Interviewer: A methionine sits in a loop of our target, a bacterial protein acetyllysine N-acetyltransferase, offering a flexible, oily side chain to a would-be partner.

The target's sequence is: MSNHALENAAQAIRQSRCTMSFTGAGISVESGIPPFRGPGGVWSKYDPGKFEKAYFKRHPKEVWPLLKKVFYDLLDDAEPNAAHYALAELEAAGKLAGVVTQNIDSLHQAAGSATVHEYHGSIRRMQCMSCRIFFDANAISLERLPPPCPACGGLLKPDFIFFGEGIPTDVHRAATDLAKQADVCLVVGTGGQVMPAGRIPYIVKNRGGTVIEINLHDSDYSYTLSDYYLQGKAGVRLPELVRAVLG

The starting design, a 65-residue minibinder, is: MEEEIMEEFEEFEFDAINAYIKIDRFKKNLKNLTKQEQKVRYYELKNQVEQMEKTLEEIKELLEE

A model of the two together, with the target as the first chain:
Amino acid sequence: MSNHALENAAQAIRQSRCTMSFTGAGISVESGIPPFRGPGGVWSKYDPGKFEKAYFKRHPKEVWPLLKKVFYDLLDDAEPNAAHYALAELEAAGKLAGVVTQNIDSLHQAAGSATVHEYHGSIRRMQCMSCRIFFDANAISLERLPPPCPACGGLLKPDFIFFGEGIPTDVHRAATDLAKQADVCLVVGTGGQVMPAGRIPYIVKNRGGTVIEINLHDSDYSYTLSDYYLQGKAGVRLPELVRAVLG
Amino acid sequence: MEEEIMEEFEEFEFDAINAYIKIDRFKKNLKNLTKQEQKVRYYELKNQVEQMEKTLEEIKELLEE
Repeated sequence: MSNHALENAAQAIRQSRCTMSFTGAGISVESGIPPFRGPGGVWSKYDPGKFEKAYFKRHPKEVWPLLKKVFYDLLDDAEPNAAHYALAELEAAGKLAGVVTQNIDSLHQAAGSATVHEYHGSIRRMQCMSCRIFFDANAISLERLPPPCPACGGLLKPDFIFFGEGIPTDVHRAATDLAKQADVCLVVGTGGQVMPAGRIPYIVKNRGGTVIEINLHDSDYSYTLSDYYLQGKAGVRLPELVRAVLG
Repeated sequence: MEEEIMEEFEEFEFDAINAYIKIDRFKKNLKNLTKQEQKVRYYELKNQVEQMEKTLEEIKELLEE
């Protein structure tokens, strides 16, 4: 992409009082995690209705093997890529206030990001649907499915958003409060098609902020709100941008 | 207080407009979507409607203060 767009985006971040990042599946593709939507994605292979919360509650013995196969087996070996590390570096330099992510893979945290709002939850946690206690997913054996709650024997559910669930109020407020404070939003690997998360960059723009987009392909954001569009792989473009900001 | 409720109104309004656009796109592209893709679009709309209901509950609570 042109040096003008990169230089202007870097300048916007350097001059920003509060920069946030809004990330989606595209930032994690280079870590080996396919997107859920589209050809070759998870939903092309699996019936999304089985991942509805009500269906899960009625059929946990059927759904848990799918949860393990689709999410836990896939993500066990995933590691952060250069894009995740670039955001963590930007935060450590005091130039990024936080990340709002649609991803459940926890790779922002694995790369060292401290302020991460997991808008759709995380595979790192499970909650018992009976006693409501949260558990670290790493402490739960998946050799027996459904895995029993260690405290009460009840049904454990991964702490990420199933179809039929709303966004938890605390994470919704944290993400929107950050967006209201931010004067720059760095959008990486998301096209704005999943609501309510996709609203986040519009909050920044509508309050007079600047939107910087890093995506492989044009998106709804490219046509509606992006001030600077750095087309390319997140693992290439994001480190380039961060070097230009800090350099 | 009034700033909080106006923000919830604006969120609801944004979601309603977006849902209308999504339904329109879904109808226009229906023949080009596989059965699995149609199901994904449906569940995404369902989640959006449920979030709009949560926003409406926040509005109700603020009006009752």

What kind of evidence do we have?

Designer: Every structure and outcome here is computed, and none is measured. That methionine is the target's M195, and the binder has two helices to present to it and its surroundings.

Interviewer: The first trial swaps the binder's K54, in the second helix, for methionine: K54M.

Designer: The starting design has no reliable pose, so K54 has no known partner. The variant performs about the same in silico. M54 rests on the target's G166, apparently to little benefit, and the lysine stays.

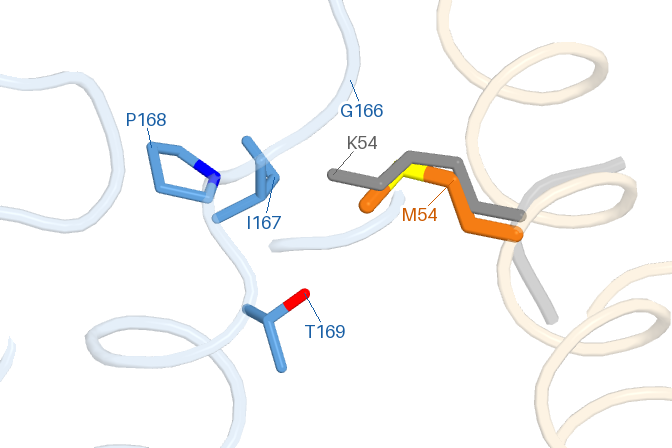
K54M near the target's G166, I167, P168 and T169, with the old side chain gray, the new one orange and target residues blue. Dashes in these pictures mark polar contacts in a single prediction; the description keeps to bonds found in a majority of the models.

Interviewer: What about D15M, in the first helix?

Designer: D15 likewise has no contacts we can trust. This variant is predicted to bind more tightly and becomes the best design so far. M15 lies against the target's P196, whose nonpolar ring probably suits methionine better than a charged aspartate.

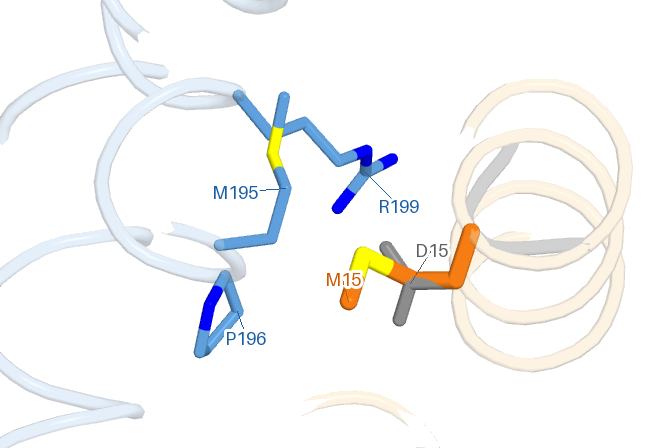
D15M with the target's M195, P196 and R199.

Interviewer: And next door, F14M?

Designer: F14 nestles against the target's M195, R199 and Y202. The swap underperforms badly in silico, leaving no dependable pose. A flexible chain probably cannot replace the broad, rigid ring among those side chains, so F14 stays.

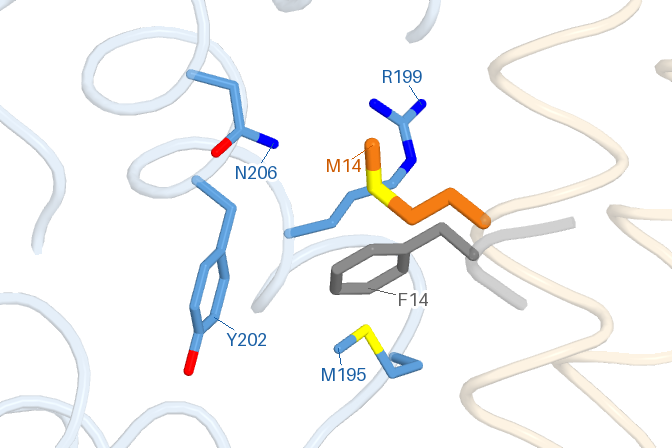
F14M with the target's M195, R199, Y202 and N206.

Interviewer: How do E11D, K39E and K46Y fare together?

Designer: In the first helix, E11 hydrogen-bonds to the target's H172 and forms a salt bridge with R199. In the second, K39 pairs with the target's D47 and touches P48, while K46 pairs with E52. The variant is predicted to bind far more weakly, with no settled pose. Each swap disturbs a charge pair, and K39E could put acid against acid, but the blame cannot be divided.

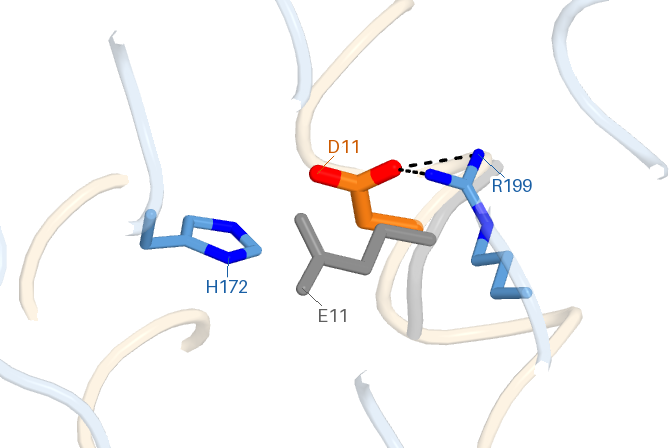
E11D with the target's H172 and R199.

Interviewer: What happens with E7R and K39P?

Designer: E7, early in the first helix, makes a salt bridge with the target's K180, and K39 has its D47 and P48 contacts. The pair underperforms by a wide margin in silico, and the pose becomes uncertain. Arginine may repel K180, and proline both removes a charge and tends to disrupt helices. Either could be responsible.

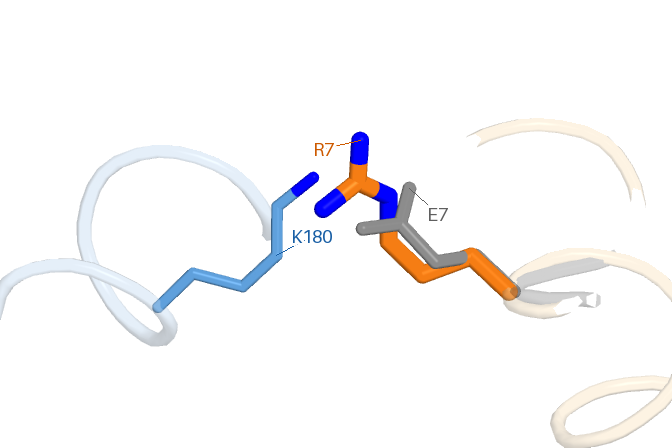
E7R, with the variant laid onto the earlier design's pose, beside the target's K180.

Interviewer: And E11D with N18F and K39Y?

Designer: E11 and K39 have the partners just described, and N18, in the first helix, touches the target's M195. Predicted binding is much weaker, without a credible pose. Aspartate may be too short, phenylalanine too bulky, or the lysine's charge missed. These three combinations all replace K39, though never alone, and none is carried forward.

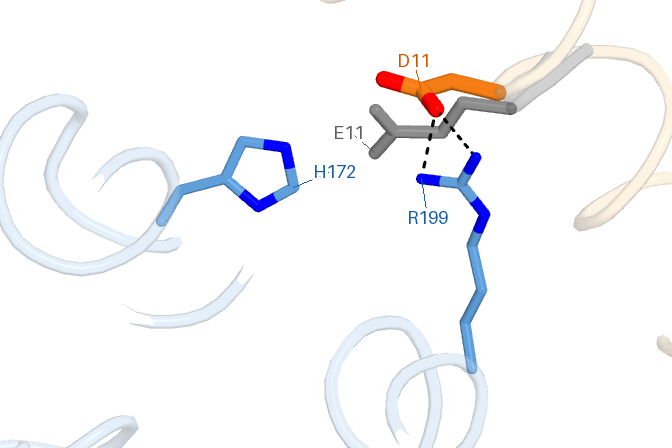
E11D, from the combination with N18F and K39Y, beside the target's H172 and R199.

Interviewer: What does E50D do?

Designer: E50, in the second helix, leans on the target's G164. Performance in silico is essentially unchanged. The shorter D50 has no lasting contact. The binder's Q36 gains the target's P48, while its Y43, E44 and K46 lose P48, R37 and E52 respectively. The contacts don't explain why this evens out, and the swap is not kept.

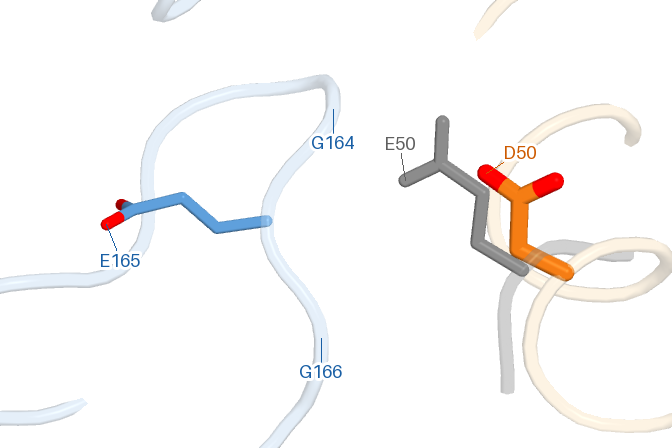
E50D with the target's G164, E165 and G166.

Interviewer: Suppose Q36N is paired with E50Q.

Designer: Q36, in the second helix, hydrogen-bonds to the backbone of the target's Y46, and E50 still leans on G164. This pair is predicted to bind far more tightly, giving a new best design so far. N36 bonds to the backbones of the target's W43 and Y46 and rests on P48. Q50 only grazes G164, and the binder's E44 stops packing against R37. The shorter amide may fit that backbone better, or losing an acid near the target's E165 may help. The credit stays shared.

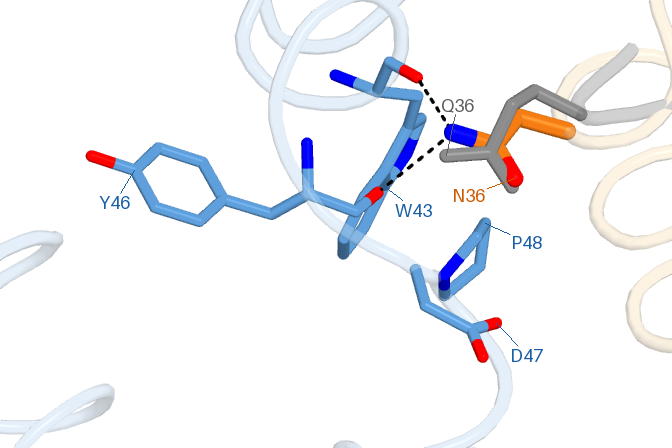
Q36N with the target's W43, Y46, D47 and P48.

Interviewer: Then Q51H?

Designer: Q51, in the second helix, sits against the target's P196. The swap outperforms the best design so far in silico and is kept. H51 touches the same proline, so the likely gain is in fit, with one ring lying against another.

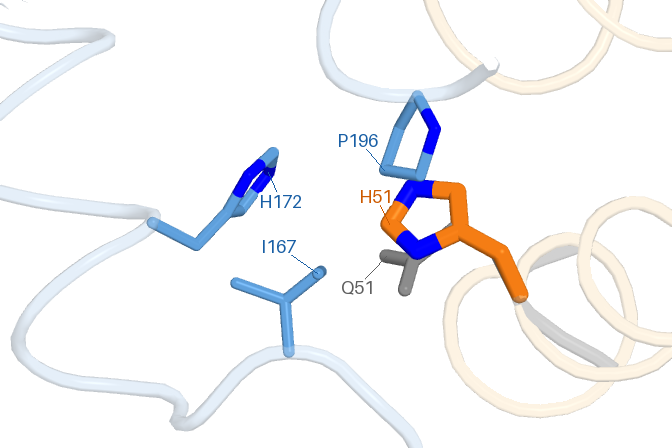
Q51H with the target's I167, H172 and P196.

Interviewer: How about N18E?

Designer: N18 touches the target's M195. The variant is predicted to bind more weakly and is dropped. E18 still reaches M195, but a charge is probably less welcome than a neutral amide beside that oily side chain.

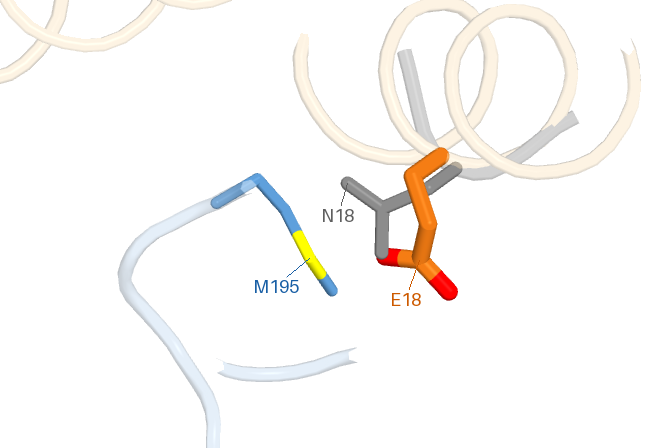
N18E with the target's M195.

Interviewer: And V40L, in the second helix?

Designer: V40 contacts the target's W43 and P48. The swap comes out about level in silico, so valine stays. L40 keeps W43 and trades P48 for R37 and F163, while the binder's R41 is no longer close to the like-charged R37. Either nonpolar side chain seems acceptable here.

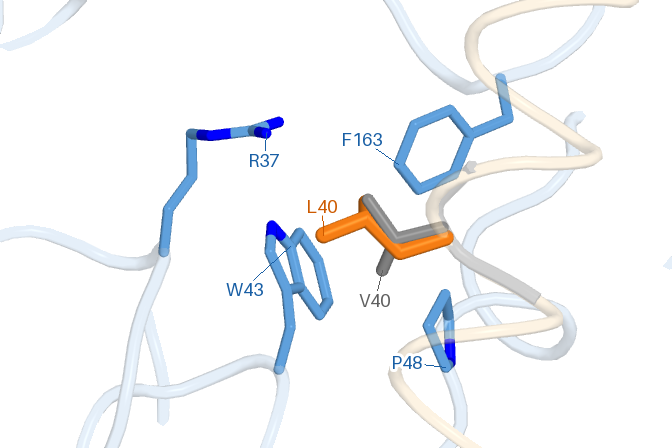
V40L with the target's R37, W43, P48 and F163.

Interviewer: What comes of H51D?

Designer: H51 lies on the target's P196. With aspartate, the design is predicted to bind far more weakly, so histidine remains. D51 still touches P196, but the binder's M15 loses contact with R199. Since neutral glutamine and histidine both do better, the likely problem is a short, charged group against a nonpolar ring.

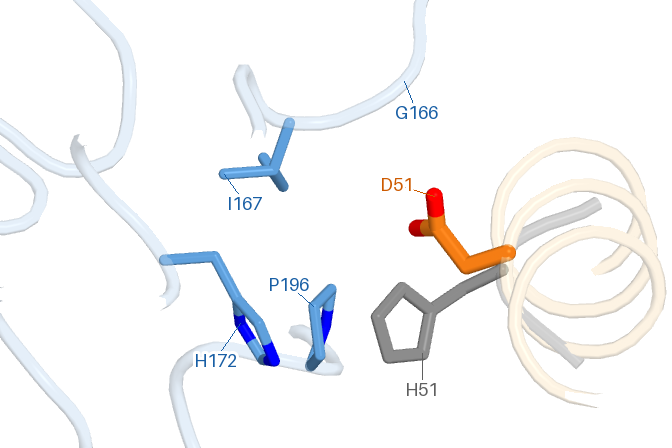
H51D with the target's G166, I167, H172 and P196.

Interviewer: And K31R, in the first helix?

Designer: K31 has no persistent contact with the target. Predicted binding hardly changes, and the swap is set aside. R31 finds no partner either, as one might expect away from the interface, although the binder's H51 now touches H172.

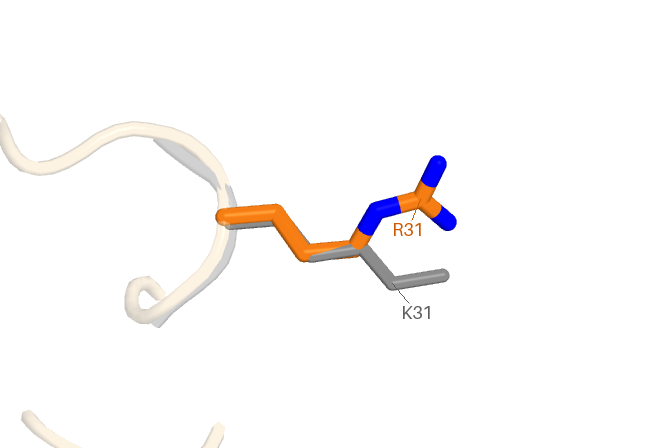
K31R, with no target residue close enough to be drawn.

Interviewer: What about V40L, K46L and Q50V together?

Designer: V40 touches the target's W43 and P48, K46 by now has no steady partner, and Q50 just brushes G164 and E165. The combination outperforms the best design so far in silico and takes its place. L40 meets W43 and F163, while L46 and V50 both settle on G164. The binder's H51 gains H172, though E11 and K54 lose hydrogen bonds to H172 and T169. Glycine leaves its backbone accessible, and nonpolar side chains may cover it well. V40L alone made little difference, which points toward the other swaps or the combination.

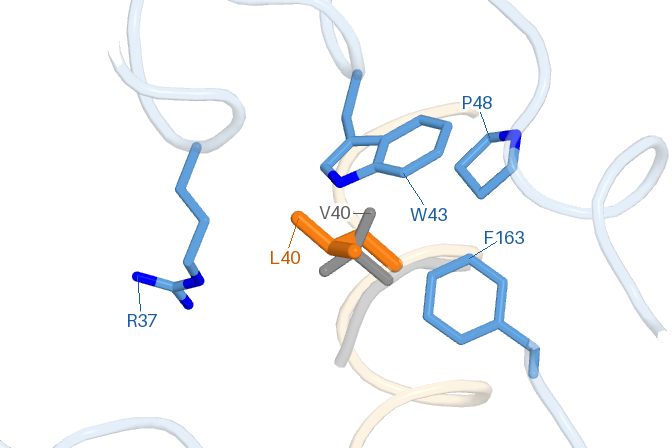
V40L, from the combination with K46L and Q50V, beside the target's R37, W43, P48 and F163.

Interviewer: How do N18E, E37G and Y43L do?

Designer: N18 touches the target's M195. In the second helix, the binder's E37 has no regular partner, and Y43 spans the target's P48, G49, E52 and F163. The variant underperforms in silico and is not kept. E18 retains M195, G37 finds no partner, and L43 loses only G49. N18E was unfavorable alone, so it is a suspect, and glycine may also loosen the helix.

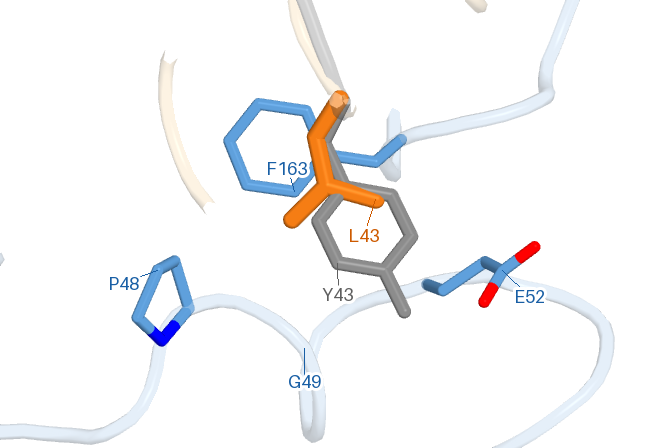
Y43L, from the combination with N18E and E37G, beside the target's P48, G49, E52 and F163.

Interviewer: And the pair K28R and E44D?

Designer: K28, in the first helix, makes no stable contact, while E44, in the second, forms a salt bridge with the target's R37. The variant is predicted to bind about as tightly, and neither swap is adopted. R28 remains unpartnered and D44 keeps the bridge, suggesting either acid can serve. The binder's E11 regains its bond to H172, and L40 picks up R37.

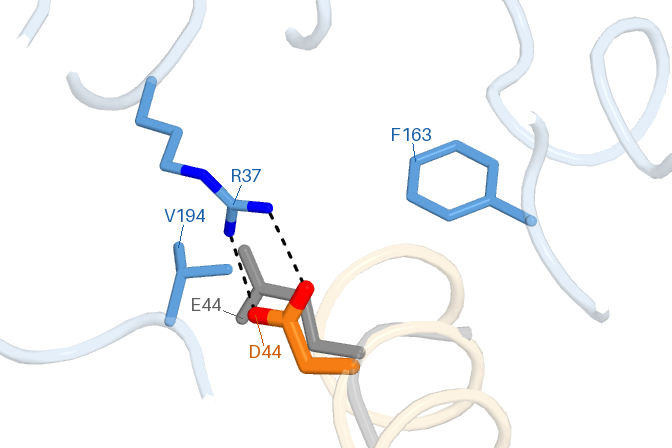
E44D with the target's R37, F163 and V194.

Interviewer: What does Y43L do by itself?

Designer: It replaces the ring lying across the target's P48, G49, E52 and F163. The result in silico is comparable, and tyrosine stays. L43 keeps all of those except G49, so aromatic character seems optional. That points to N18E or E37G in the earlier combination.

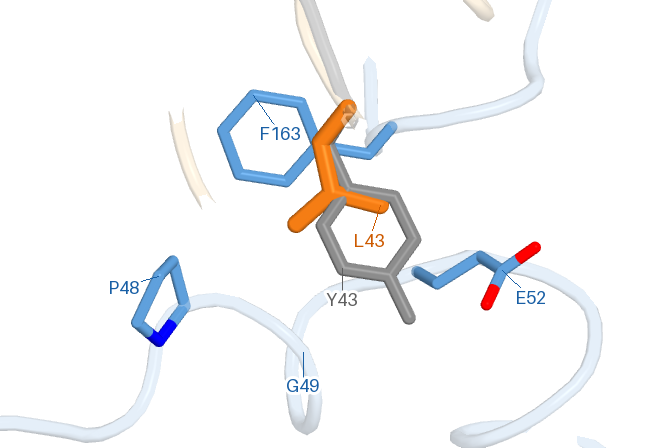
Y43L alone with the target's P48, G49, E52 and F163.

Interviewer: Which design is best overall?

Designer: The one carrying D15M, Q36N, V40L, K46L, E50V and Q51H relative to the start. It is predicted to bind far more tightly than the starting design, with a confidently modelled interface.

Its sequence is: MEEEIMEEFEEFEFMAINAYIKIDRFKKNLKNLTKNEQKLRYYELLNQVVHMEKTLEEIKELLEE

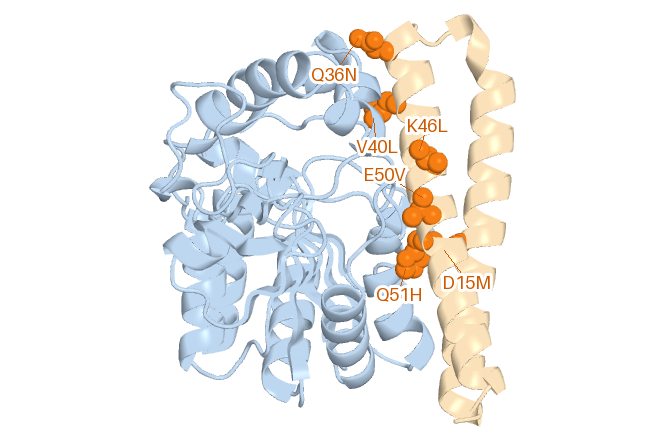
The whole final complex, with the target pale blue, the binder pale orange and side chains that differ from the start as orange spheres.

Interviewer: So what does this target want from a binder?

Designer: The predictions favor covering the target's M195, P196, R199 and Y202, with an aromatic ring at binder position 14, methionine at 15, a neutral amide at 18 and histidine at 51. Along the second helix, they favor nonpolar bulk at 40 and 43 against the target's W43, P48 and F163. With less certainty about individual swaps, they also favor asparagine at 36 for backbone hydrogen bonds, and nonpolar side chains at 46 and 50 over G164.

Around these, the modelled interface pairs the binder's E7, E11, R25, K39, E44 and E58 with the target's K180, R199, D220, D47, R37 and R173 respectively, though no trial tests those pairs singly. The predictions argue against acids at 15, 18 or 51, giving up the ring at 14, and disturbing several charge pairs at once.